# Fitting a nanobody to PHLDB1

Let's begin with the surface our nanobody covered on human PHLDB1, Pleckstin homology-like domain family B member 1. A strand offered its backbone edge, and beside it lay a helix mixing hydrophobic and charged side chains. All structures and binding effects here were predicted by computer rather than measured at the bench.

The target: SKVCRGYLVKMGGKIKSWKKRWFVFDRLKRTLSYYVDKHETKLKGVIYFQAIEEVYYDHLRSAAKKRFFRFTMVTESPNPALTFCVKTHDRLYYMVAPSAEAMRIWMDVIVTGAE

The starting nanobody: EVQLVESGGGLVQPGGSLRLSCAASGFDFDFYWMSWVRQAPGKGLEWIGRIFTVGSTNYNPSLKSLVTISRDNSKNTLYLQMNSLRAEDTATYYCARDIKWIKNMKTGETTYYMDVWGQGTTVTVSS

Backbone model:
Amino acid sequence: SKVCRGYLVKMGGKIKSWKKRWFVFDRLKRTLSYYVDKHETKLKGVIYFQAIEEVYYDHLRSAAKKRFFRFTMVTESPNPALTFCVKTHDRLYYMVAPSAEAMRIWMDVIVTGAE
Amino acid sequence: EVQLVESGGGLVQPGGSLRLSCAASGFDFDFYWMSWVRQAPGKGLEWIGRIFTVGSTNYNPSLKSLVTISRDNSKNTLYLQMNSLRAEDTATYYCARDIKWIKNMKTGETTYYMDVWGQGTTVTVSS
Repeated sequence: SKVCRGYLVKMGGKIKSWKKRWFVFDRLKRTLSYYVDKHETKLKGVIYFQAIEEVYYDHLRSAAKKRFFRFTMVTESPNPALTFCVKTHDRLYYMVAPSAEAMRIWMDVIVTGAE
Repeated sequence: EVQLVESGGGLVQPGGSLRLSCAASGFDFDFYWMSWVRQAPGKGLEWIGRIFTVGSTNYNPSLKSLVTISRDNSKNTLYLQMNSLRAEDTATYYCARDIKWIKNMKTGETTYYMDVWGQGTTVTVSS
């Protein structure tokens, strides 16, 4: 698909809390943008496809040792099973999808866009 | 606990067709990208293709006309359909779980980390 839109919950950049944002994936513009809400009037950030370095599943689901260390450093995801990560040069984005189907779609479109 | 088991290999005549299966257990199969990889005797690993979670695929361009990858998430099974087989397709065929997409920012090359592999199933194409 050329465009994918929807809400994801993400960890904030400056204030480390989970925030609901309206994400817009645009294959033609080659951007993953996010807004305060679905009206798309207040842009909060832009992730350019060429800046994406890694996309992966949340390690918290797979490693007790990693869970132990990360538990002491970062506020836990409200739904670890639906959390995935997008890494750029300067930031690691943690994103929580509203459903398993949504998570699969978002991970697929982001990776195919960034390739 | 996490396991991939390939099956369906064997002896096939040139020009023949074969369907390989990969049974997954111990993890949430439908959340993962999956790949097929092969290794001919005395050769290195050759990536065949990848299937994304909702069914879109990418193939090694040199093998695209030979292969079709599909998945049945309700059965936790990955498939590789191969047609018009030739002796050069003789190899051990592996399925693998892709867990991370990575781009090398210096070269622009992309790779996937494949953390779980099956033991492989052997296909021999011979008359």

Numbering runs sequentially along each chain, without an antibody scheme. At the start, binder W33 in CDR1 spanned strand and helix, CDR2 hydrogen-bonded to target D108, and CDR3 paired with the strand. Each round mutated the reference, meaning the best nanobody so far.

## 1. T53Y/M105A

This pair underperformed the start in silico. Binder T53 had hydrogen-bonded to target D108 and the backbone of R104. Tyrosine lay against target R104 and I105 but kept only its backbone bond to D108. Alanine, meanwhile, scarcely reached target E53, where methionine had rested. Either loss could have mattered.

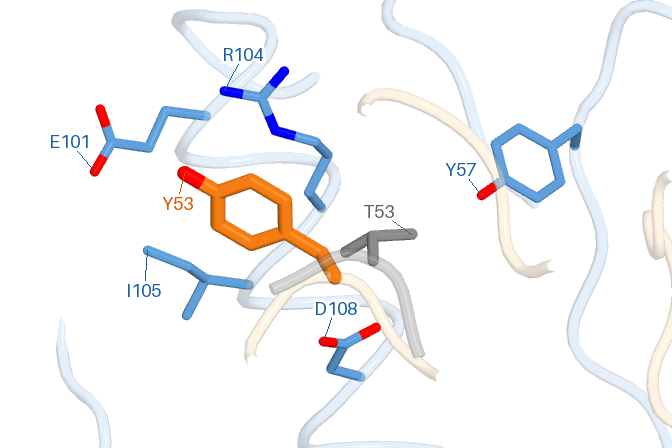
T53Y near target R104, I105 and D108, with the old side chain gray, the new one orange and target residues blue. Here and below, any dashes link polar atoms that lie close in one sampled model; the text follows the consensus of the predictions, so the two can differ.

## 2. Y32W/N58Y

These mutations were computed to be strongly unfavorable. The nanobody sat differently: its residue 32 moved from target Y57 to H59, and residue 58 exchanged a hydrogen bond to target E115 for contact with R104. Perhaps the original arrangement could not accommodate the extra bulk.

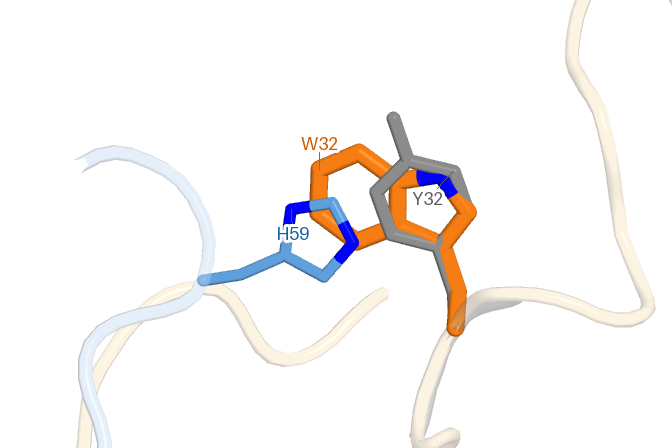
Y32W beside target H59, with the old binder laid onto the new pose.

## 3. Y32W/W33Y

In silico, this combination underperformed badly. Binder W33 had touched target V55, Y57, M107 and V111 while hydrogen-bonding to D108. The variant could not be placed reliably, so its contacts were uncertain. Losing that tryptophan is a tempting explanation, but Y32W featured in both large setbacks.

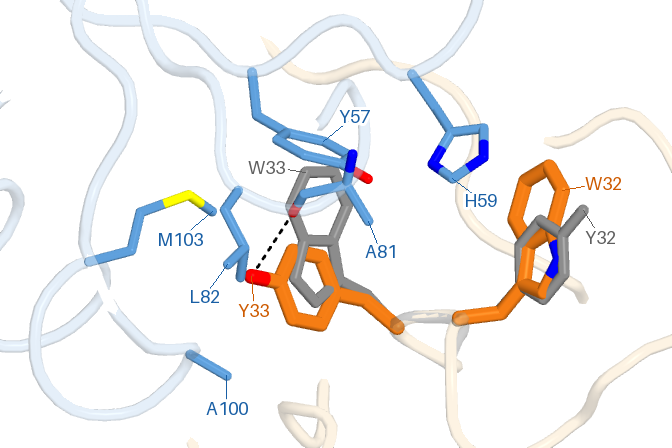
Y32W/W33Y near target Y57, H59 and M103, with the old binder laid onto the new pose.

## 4. W101F/M105P

This variant outperformed the start in silico and became the reference. Phenylalanine gave up tryptophan's contacts with target I52 and E53, but stayed against V55, V111 and A114 and kept the backbone pairing with V55. Proline, like methionine, touched target E53. Between them, binder K103 gained hydrogen bonds to the target backbone at F49 and A114. A smaller ring, a stiffer loop or both may have helped CDR3 settle.

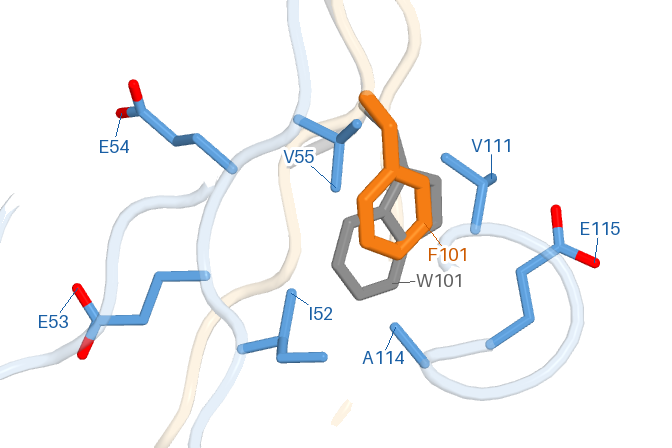
W101F among target I52, V55, V111 and A114.

## 5. F31Q/F52R

Here the computed effect was about neutral, and the reference stayed. Glutamine lost phenylalanine's contact with target M103 but hydrogen-bonded to the backbone of A100. Arginine left target V111 and formed a salt bridge with E115, which lost its bond to binder N58. The polar gains seemingly just balanced the losses.

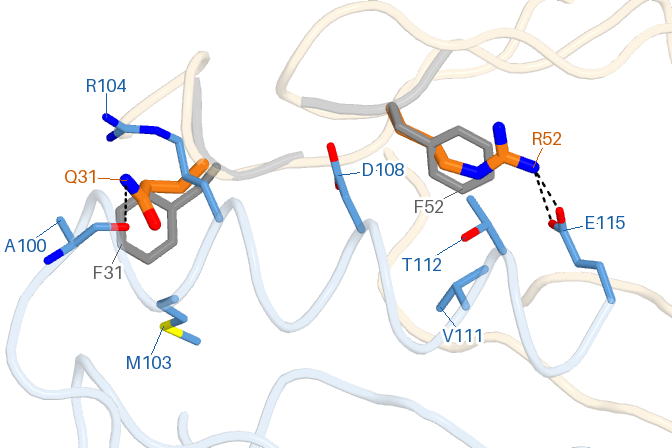
F31Q/F52R with target A100, M103, V111 and E115.

## 6. F31I/F52H

This pair was computed to be slightly unfavorable. Isoleucine lost contact with target A100 and M103. Histidine preserved the packing on target D108, V111 and T112 and added a hydrogen bond to E115, while binder Y112 lost its own. Thinner packing at binder position 31 may have contributed.

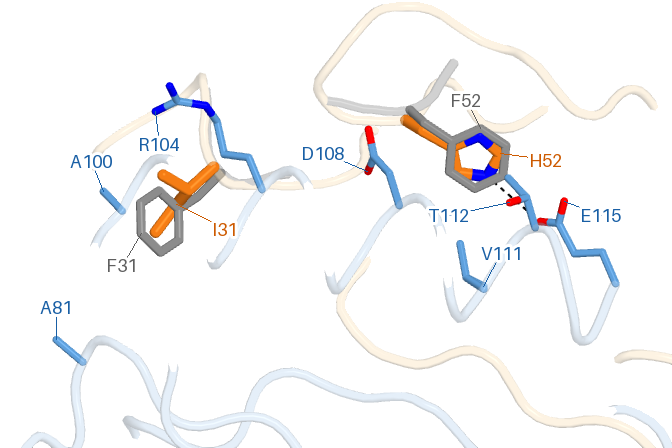
F31I/F52H with target A100, R104, D108 and E115.

## 7. F31L/V54R/Y112W

Together, these three outperformed the reference in silico and were carried forward. Leucine held on to target A100 and M103, though not R104. Arginine kept valine's backbone bond to target D108, adding a salt bridge there and packing against I105. Tryptophan traded a hydrogen bond to target E115 for contact with V111. A positive charge beside aspartate makes chemical sense, but no mutation here was tested alone.

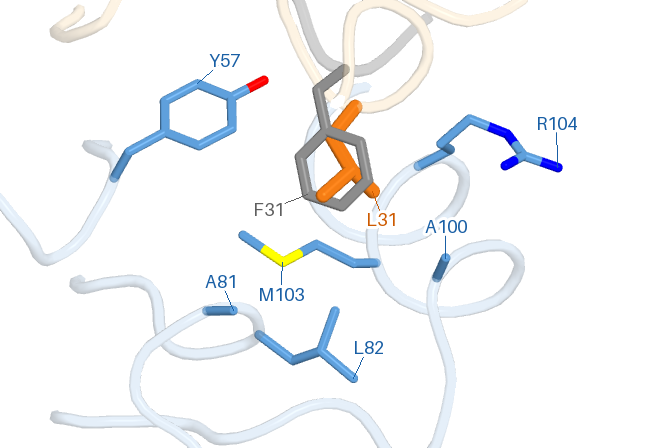
F31L near target Y57, A100, M103 and R104.

## 8. I102Y

This single mutation was computed to be unfavorable. Tyrosine leaned on target E54 just as isoleucine had, so the ring found no new partner. Elsewhere, binder P105 lost touch with target E53 while CDR1 gained some packing. The contacts offered no clear explanation.

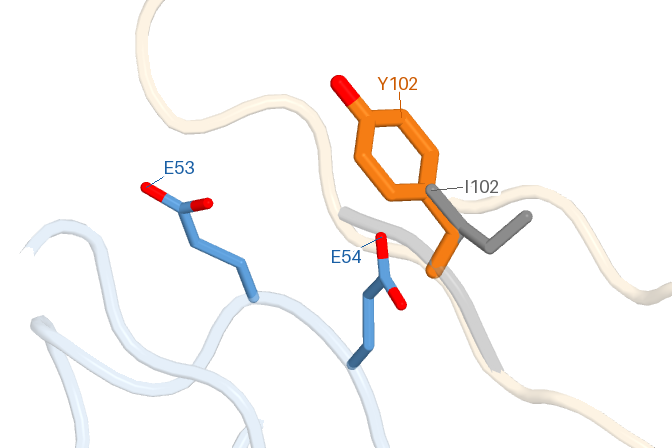
I102Y beside target E53 and E54.

## 9. F52H

On its own, histidine performed about as well as the reference in silico and was not retained. It touched target D108, whereas phenylalanine in this reference touched V111, apparently an even exchange.

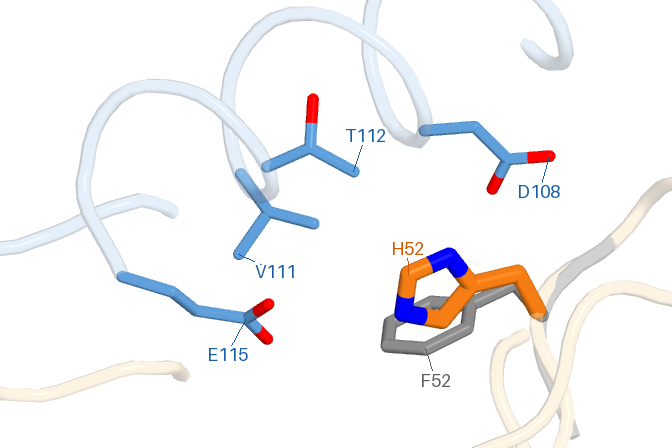
F52H facing target D108, V111, T112 and E115.

## 10. F52W

Tryptophan was computed to be roughly neutral, leaving the reference unchanged. Its larger ring spread beyond target V111 to D108, T112 and E115. However, binder R54 lost its salt bridge and binder W33 its contact with target V55, which may have cancelled the benefit.

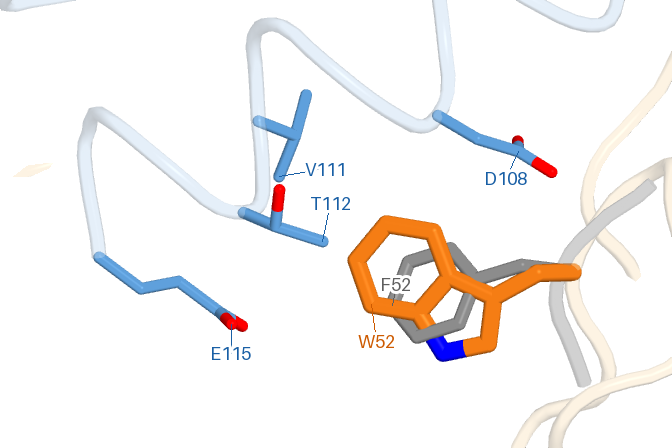
F52W alongside target D108, V111, T112 and E115.

## 11. F52Y

Tyrosine was computed to be favorable, giving us a new reference. Its ring stayed on target V111 and also reached T112, and the residue hydrogen-bonded to E115. Binder W112 gained contact with that glutamate too. Notice that only a hydroxyl was added: it plausibly supplied a polar partner without sacrificing hydrophobic packing.

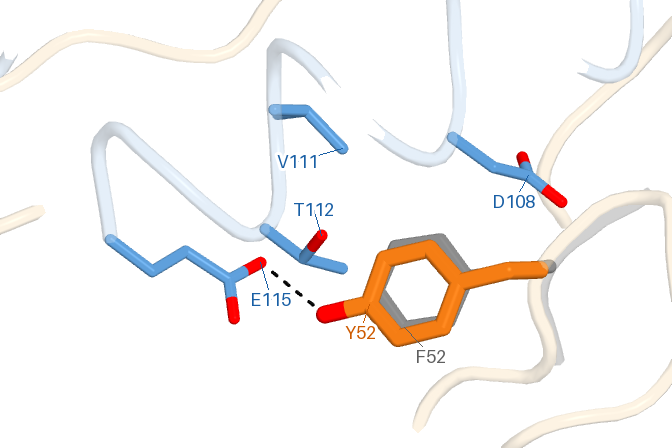
F52Y beside target D108, V111, T112 and E115.

## 12. R97Y/I99Y

The two tyrosines underperformed in silico. Binder residue 97, previously without a steady partner, reached target L60. Residue 99 kept its backbone pairing with target Y57 but shifted its packing to R61, adding a hydrogen bond. Those gains may have been outweighed as binder R54 lost its salt bridge and P105 its contact with target E53.

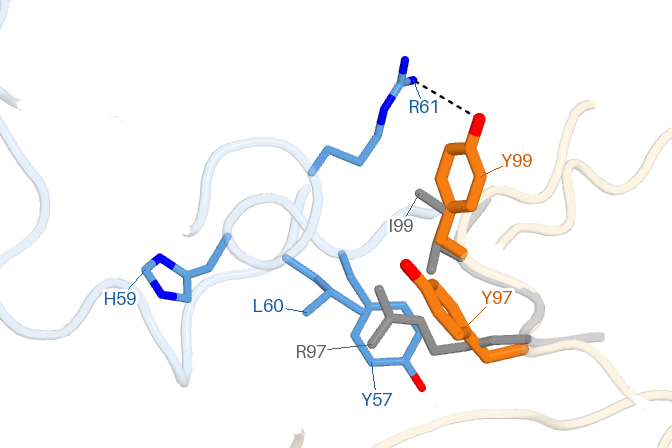
R97Y/I99Y near target Y57, L60 and R61.

## 13. L31I/T53W

This variant underperformed by a wide margin in silico. Isoleucine kept leucine's contacts and added target R104. Tryptophan lay on target R104 and I105, but of threonine's hydrogen bonds only the backbone one to D108 survived. Binder Y52 also came away from target V111 and T112. As in round 1, a bulky ring at position 53 probably disrupted a close polar fit, although neither round isolated it.

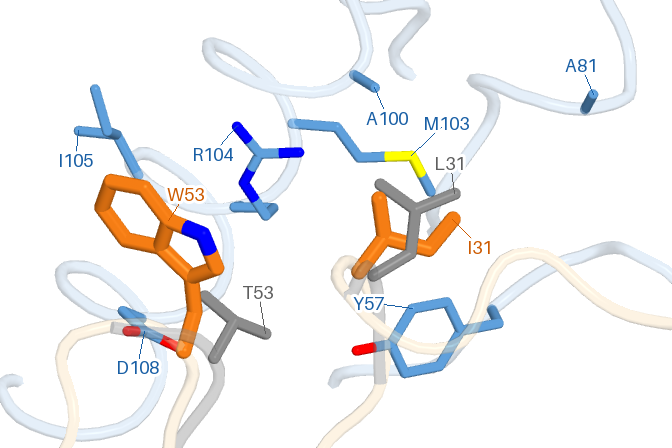
L31I/T53W with target A100, M103, R104 and D108.

## 14. Y32V/F101K/K103Y

The computed effect of this trio was strongly unfavorable. Valine kept contact with target Y57 but lost H59. Lysine at 101 formed a salt bridge with target E115, yet gave up packing on V55 and A114. Tyrosine at 103 lost the bonds to target F49 and A114. The strand pairing survived, suggesting that it needed suitable side chains to support it.

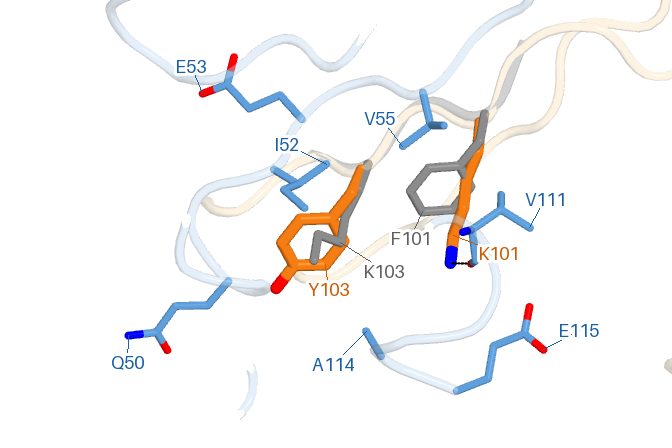
F101K/K103Y near target E53, V55, A114 and E115.

## What the predictions favored

The best design came from round 11, carrying F31L/F52Y/V54R/W101F/M105P/Y112W. It far outperformed the start in silico, with a confidently predicted interface.

Its sequence: EVQLVESGGGLVQPGGSLRLSCAASGFDFDLYWMSWVRQAPGKGLEWIGRIYTRGSTNYNPSLKSLVTISRDNSKNTLYLQMNSLRAEDTATYYCARDIKFIKNPKTGETTWYMDVWGQGTTVTVSS

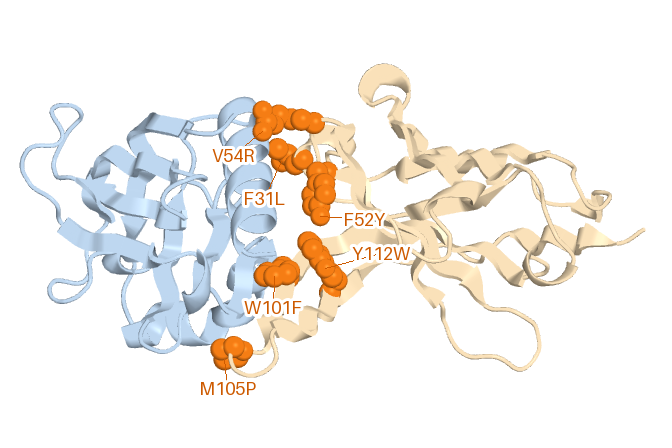
The final complex, with the target pale blue, the binder pale orange and side chains differing from the start as orange spheres.

So what did this target want? Along its strand, the predictions favored backbone pairing from binder I99, F101 and K103 to target Y57, V55 and E53. Binder W33 and F101 laid aromatic rings over target V55 and V111, while the lysine at 103 reached further backbone partners.

Along the helix, they favored a binder with hydrophobic leucine at 31, small polar threonine at 53, arginine at 54 facing target D108, and tryptophan at 112 on target V111. Tyrosine at 52, bonding to target E115, was the only gain traced to a single mutation.

The predictions argued against tyrosine at binder position 102 and, less directly because mutations came together, against large rings at 53, charge at 101, tryptophan at 32 and replacing W33. Extra contacts did little for designs that gave up the central packing or hydrogen bonds.